The starting design was an antibody Fv modelled against a DUF4406 domain-containing protein from Eubacteriales.

Target: MKLVYICSRYRADATHTVEEAVDSALYACSVAISKGYAPIAPHLYLPRCLDDNEPAERAAGTAAGLAFLAVCDEVWQWGKTITEGMAAELARAKELGIPIKVYNTLGIPYEQWNSVKLANDPAYIAECRKAGREL

Starting design: VH: EVQLVQSGAEVKEPGSSVKVSCKASGGTFSRLAISWVRQAPGQGLEWMGVIILIRGTTNYAQKFQGRVTITADESTTTVYMELSSLRSDDTALYYCARNRILYDDDIIFLFRMSPWGQGTLVTVSS VL: AIRMTQSPSSLSASVGDRVTITCRASQSLIPIVNWYQQKPGKAPKVLIYGTNLRKSGVPSRFSGSGSGTDFTLTISRLQPEDFATYYCQQVYGNTASFGGGTKVEIK

Predicted complex (target, then binder):
Amino acid sequence: MKLVYICSRYRADATHTVEEAVDSALYACSVAISKGYAPIAPHLYLPRCLDDNEPAERAAGTAAGLAFLAVCDEVWQWGKTITEGMAAELARAKELGIPIKVYNTLGIPYEQWNSVKLANDPAYIAECRKAGREL
Amino acid sequence: EVQLVQSGAEVKEPGSSVKVSCKASGGTFSRLAISWVRQAPGQGLEWMGVIILIRGTTNYAQKFQGRVTITADESTTTVYMELSSLRSDDTALYYCARNRILYDDDIIFLFRMSPWGQGTLVTVSS
Amino acid sequence: AIRMTQSPSSLSASVGDRVTITCRASQSLIPIVNWYQQKPGKAPKVLIYGTNLRKSGVPSRFSGSGSGTDFTLTISRLQPEDFATYYCQQVYGNTASFGGGTKVEIK
């Protein structure tokens, strides 16, 4: 059974909550299992035993996550927007030569999804304008 | 955990309007997405529209465009659905439901609906 | 707009039977179909989300599958408590659409 590292956002900001990030990561894990992978998502459990606001504990959590990543067969980038934490993980995967696959948060390969978005979706186009994102 | 409680049953005359309330508790109200779904007697589920509170935006099913308005009051953590120009085939059980959401490139996508309110029966006299 | 065609509209089956309910989307855009169960006098509840992912607490006899425009809900060994109406739902961006429903009667 192949191991996959789930690389997705965690921290809240003005437009995102931890609850939404956890929901997304749990969904990614469920998709991985349905495809025959063993998913690893340390940001689902490490924040429960480490204080992300303490610099030493944040560093320990980051180091533990990267150690898990190093033994995975693949990394799944879950969402196109790369946060600071995700950037570190993706950089490490590239350094180690571990394949990175990019999915949207719906679990669709991003190249396939991006092609569909650009071609035809008035609802997506309207939502992009409301979020201030250009097409 | 989010809970949704709806206003009581209403009897309305044709041509009037109805405004159904859906009070949310639990969670962070300003970040919820709430859909409205109706079910006529003996019929299936019919999605009417959604309010996405984090964006302050609404979207309505084409069938209801122009007759439905979904609004929110953050001070009471309540979402409202108003349906105007009522006719007898608007007699239905009206549900609110929390749409779970997923983010992609800061664009919100609706996902599954859970939880649901208990439903509000609206009867339009013939 | 996305239209969902659900079949059959009703079925009658015996306890222990394998039951298959199908849903066809008008467009092949997103592999996201959710399945809901509704018992008389109750609000719907989600059984399957993301096409094939079982909600926590849902019995393993419920399974979902599909891709493109064609999706199925399967009940592998029908039980008396499975008497209900089942709905598929597709979502696309900020829009949702339900199938017409399938009433399952236990004989």

Structures and outcomes here were computed, not measured, and every statement about binding rests on a predicted score for the interface. Numbering is sequential along each chain. HC and LC mark the antibody's heavy and light chains, and unmarked residues are the target's.

CDR-H3 made most of the contacts. HC R100 paired with D23, HC L102 lay against S24, Y27, T105 and L106, and HC F109 rested on L106, W113 and Y124. HC R31 and HC Y103 reached the loop around T15, while LC I30 sat beside L106 and W113.

## Step 1

HC Y103F + LC G93L was superior to the start by the score and became the parent. Without the hydroxyl, HC F103 lost hydrogen bonds to T15 and E20, but kept its packing on H16 and E20 and its backbone bond to T105. LC L93 reached A123 and Y124, where glycine had made no lasting contact. That added packing may have helped, though the pose also shifted.

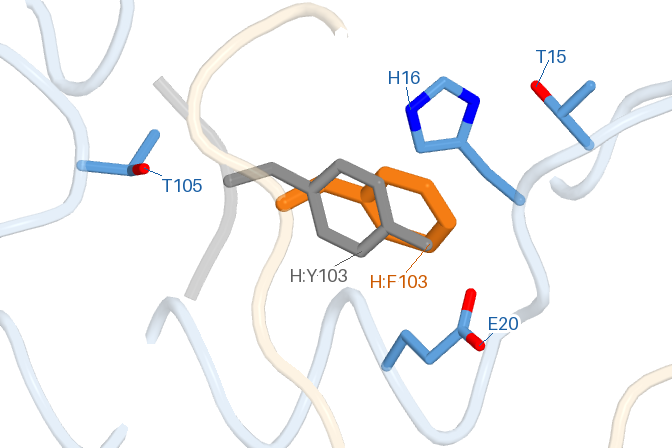
HC Y103F near T15, H16, E20 and T105, with the old side chain gray, the new one orange and target residues blue. Here and below, any dashes link polar atoms that lie close in one sampled model; the text counts only contacts that most of the models share.

## Step 2

HC F111K + LC L93Y was predicted to be very harmful. In the parent, HC F111 lay against D23 and Y27, and LC L93 against A123 and Y124. The variant could not be placed with confidence, so there were no new contacts to interpret.

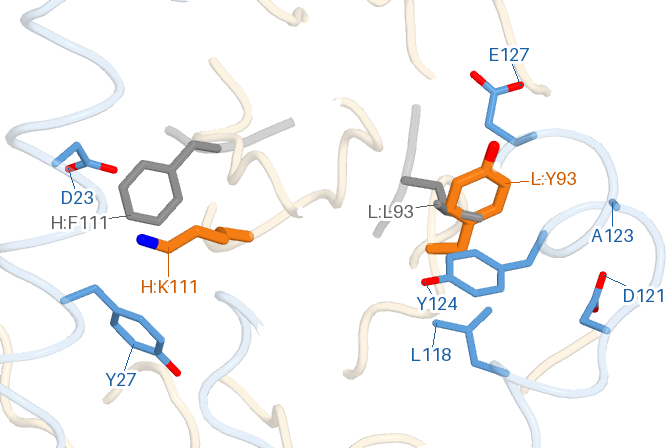
HC F111K and LC L93Y with D23, Y27, A123 and Y124.

## Step 3

By the model, HC I107E + LC P31N was more likely to bind, and it became the parent. HC I107 had touched E127, C128 and R133. In a shifted pose, the glutamate instead formed a salt bridge with K117 and a hydrogen bond to W113. LC 31 made no persistent contact either way, so the new charge pair was the more obvious explanation, though replacing proline could have altered CDR-L1.

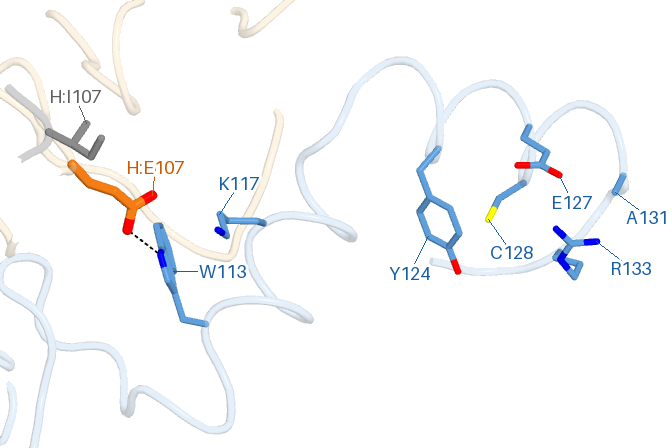
HC I107E with W113, K117, E127, C128 and R133.

## Step 4

The score ranked HC R100K + HC E107Y far inferior to the parent. Arginine had bridged both E19 and D23, whereas lysine held only D23. HC Y107 packed on W113, K117 and D121 and hydrogen-bonded to D121, but could not keep the K117 salt bridge. Charge pairing seemed to matter more than the added packing.

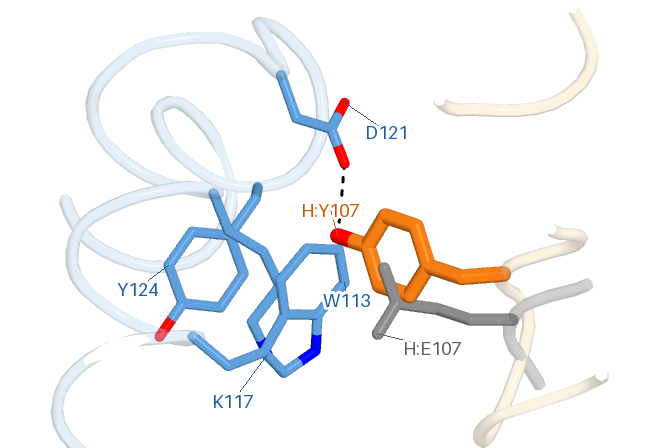
HC E107Y with W113, K117 and D121.

## Step 5

HC R31Y + LC L93R made binding much less likely, by the model. HC Y31 still touched T17 but gave up arginine's bond to the T15 backbone and its salt bridge with E20. LC 93, which had rested on W113, now only grazed K117, an unpromising partner for another positive charge.

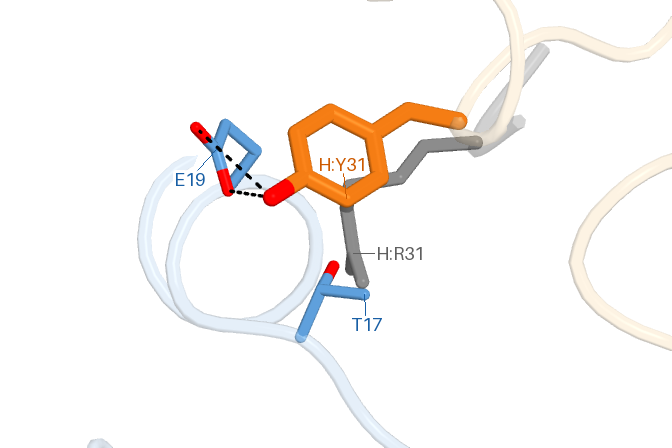
HC R31Y near T17 and E19, with the old binder laid onto the new pose.

## Step 6

A large predicted loss followed HC R98L + HC F111L. Leucine at HC 98 could not replace the salt bridge to E19, and the smaller HC L111 kept D23 but lost Y27. HC R100 also let go of D23, so the grip on this helix appeared to loosen at several points.

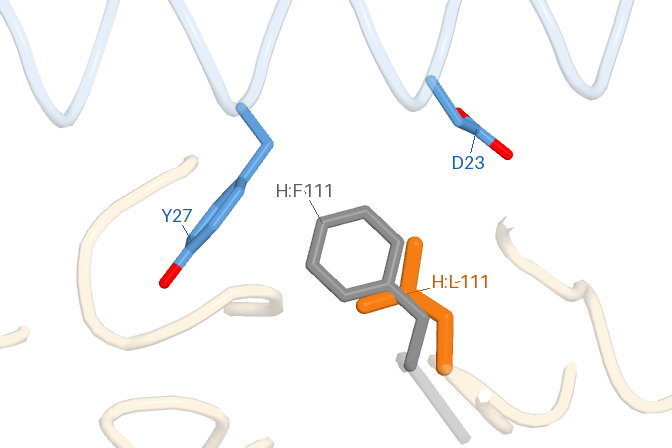
HC F111L with D23 and Y27.

## Step 7

LC L29I + LC G50Y was far inferior by the score. LC 29 moved from A119 and N120 to V116. LC G50 had made a backbone hydrogen bond to S30; the tyrosine instead lay against D23, S24 and Y27 and bonded to the T105 backbone. CDR-H3 already used that surface, so the ring may have crowded it.

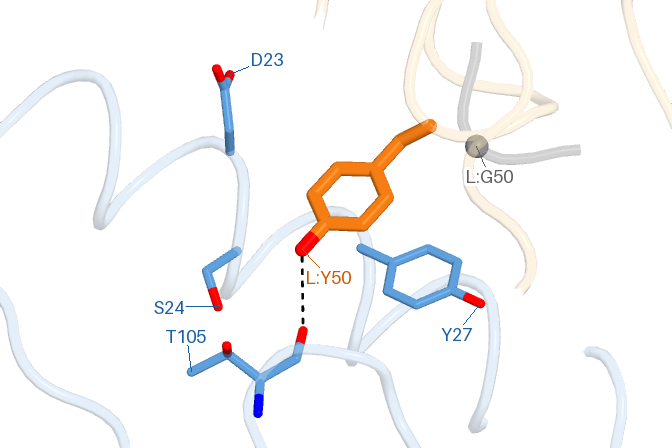
LC G50Y with D23, S24, Y27 and T105.

## Step 8

HC R100L + LC I30R was predicted to do serious harm. HC L100 still touched E19 but lost both salt bridges. LC I30 had nestled among L106, I108, W113 and V116, and arginine retained only I108. Each change plausibly mismatched its site, putting a hydrocarbon beside acids and a charge on a nonpolar patch.

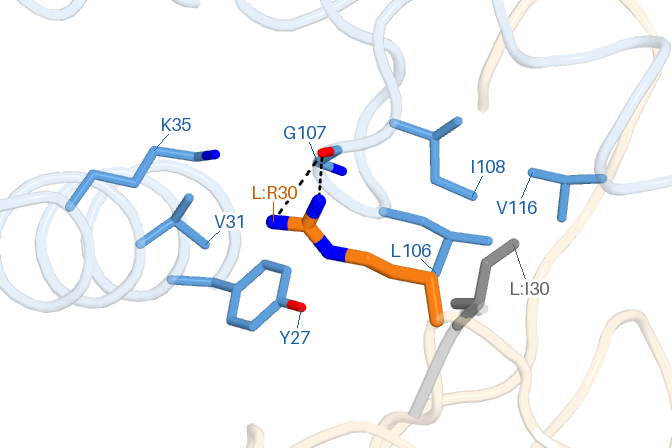
LC I30R with L106, I108 and V116.

## Step 9

With HC F109W + LC Q27N, the model made binding far less likely. HC W109 kept phenylalanine's partners, L106 and W113, and LC N27 turned a glancing contact with N120 into a hydrogen bond. These local contacts did not explain the loss. Elsewhere, HC R31 released T15 and E20, and HC L102 left Y27.

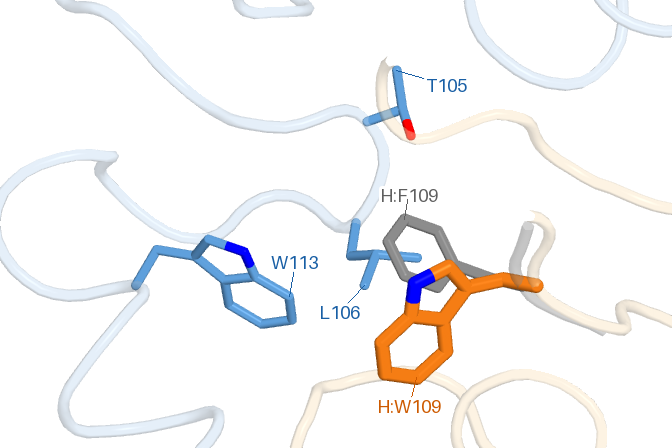
HC F109W with T105, L106 and W113.

## Step 10

HC R98S + LC Y49R scored as inferior to the parent. Serine lost the E19 salt bridge, and the pose shifted. The framework position LC 49 offered little in return, brushing L26 as tyrosine and Y27 and S30 as arginine. As in step 6, losing HC R98 was a plausible cost.

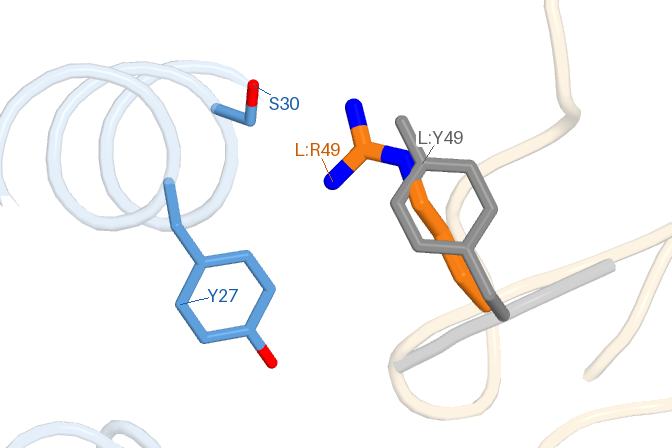
LC Y49R near Y27 and S30, with the old binder laid onto the new pose.

## Step 11

HC F103R + LC I30Y was predicted to be helpful and became the parent. HC 103 exchanged its contacts with H16, E20 and T105 for a hydrogen bond to the T15 backbone. LC Y30 left L106 and W113 but kept I108 and V116 and bonded to Q112, as suits a ring with a polar tip. LC Y92 and LC L93 also gained contacts with N120. Neither change could be credited alone.

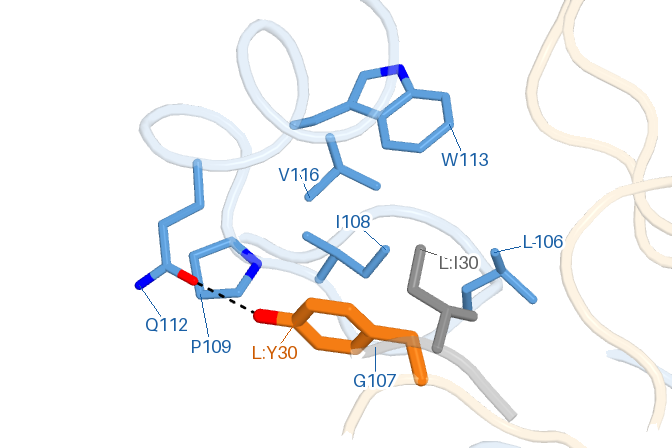
LC I30Y with L106, I108, Q112, W113 and V116.

## Step 12

HC R103Y + LC Y30I, which restored both starting residues, was less likely to bind by the model. HC Y103 lay on H16 without bonding to T15. LC I30 regained L106 and W113 but lost the Q112 bond. This suggested that the two polar contacts together outweighed the recovered packing.

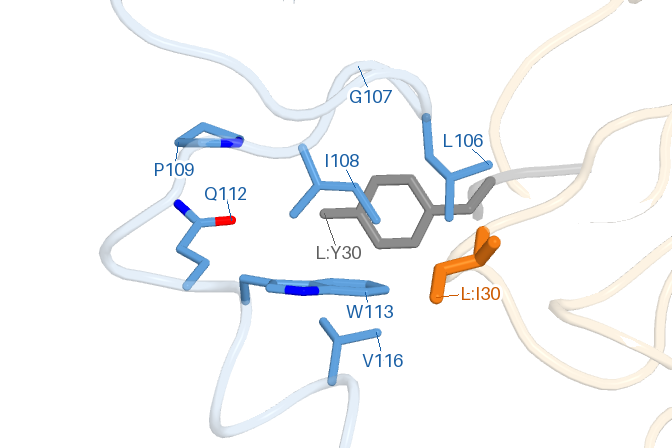
LC Y30I with L106, I108, Q112, W113 and V116.

## Step 13

The prediction for HC D104G + LC Y49R was strongly harmful. HC D104 had fitted against G79, N104 and T105, with hydrogen bonds to Y110 and the K80 backbone. Glycine merely skimmed H16 and T105. LC 49 stayed marginal beside L26, so the lost aspartate was the likelier cause.

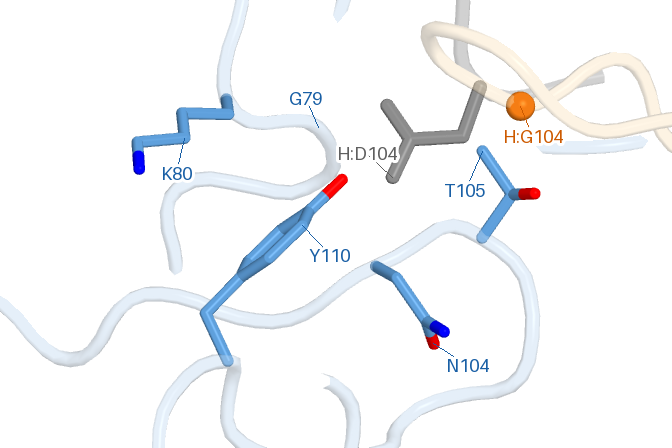
HC D104G with G79, K80, N104, T105 and Y110.

## Step 14

By the score, HC F111W + LC L93I was inferior. The larger ring kept D23 and Y27, and LC I93 stayed on W113 while trading N120 for K117. These similar contacts explained little, although HC R31 lost T15 and HC L102 lost Y27.

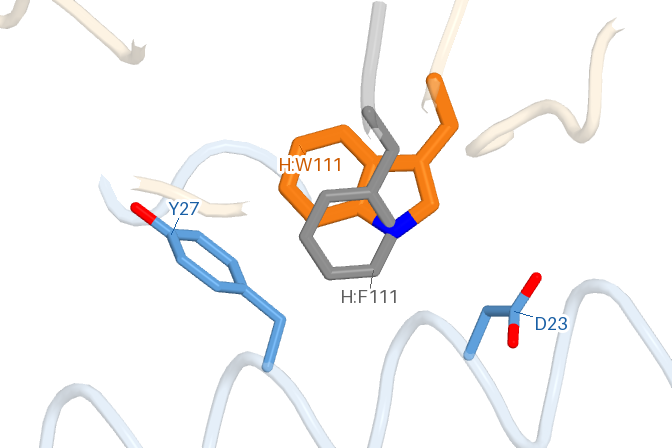
HC F111W with D23 and Y27.

## The final design

The best design came from step 11 and was far superior to the start by the score, with a confidently predicted interface. It carried HC Y103R + HC I107E + LC I30Y + LC P31N + LC G93L.

Final design: VH: EVQLVQSGAEVKEPGSSVKVSCKASGGTFSRLAISWVRQAPGQGLEWMGVIILIRGTTNYAQKFQGRVTITADESTTTVYMELSSLRSDDTALYYCARNRILRDDDEIFLFRMSPWGQGTLVTVSS VL: AIRMTQSPSSLSASVGDRVTITCRASQSLYNIVNWYQQKPGKAPKVLIYGTNLRKSGVPSRFSGSGSGTDFTLTISRLQPEDFATYYCQQVYLNTASFGGGTKVEIK

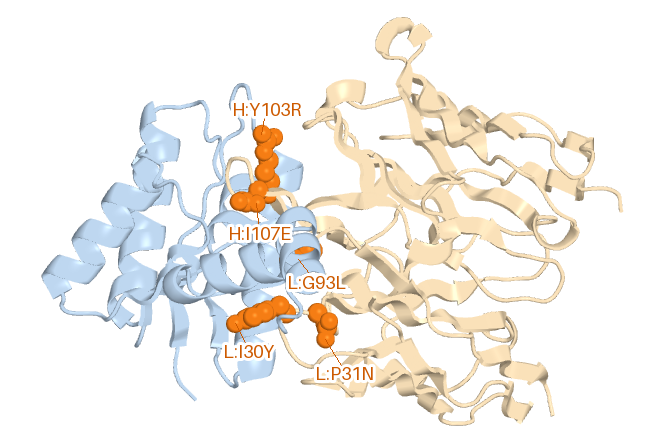
The final complex, with the target pale blue, the binder pale orange and side chains that differ from the start as orange spheres.

## What this target wants

Changes came in pairs, so preferences at single positions are inferences. The predictions favor arginines at HC 98, 100 and 112 facing the acidic E19 and D23, with HC L102 and HC F111 covering D23 and Y27. They favor arginines at HC 31 and 103 bonding to the backbone around T15, aspartate at HC 104 for K80 and Y110, and glutamate at HC 107 opposite K117.

The nonpolar patch of L106, I108, W113 and V116 was best served by HC F109, LC L93 and LC Y30, whose hydroxyl could reach Q112. The predictions argue against removing the salt bridges, placing arginine on that patch, adding bulk at LC G50, or replacing the phenylalanines at HC 109 and 111, even with tryptophan.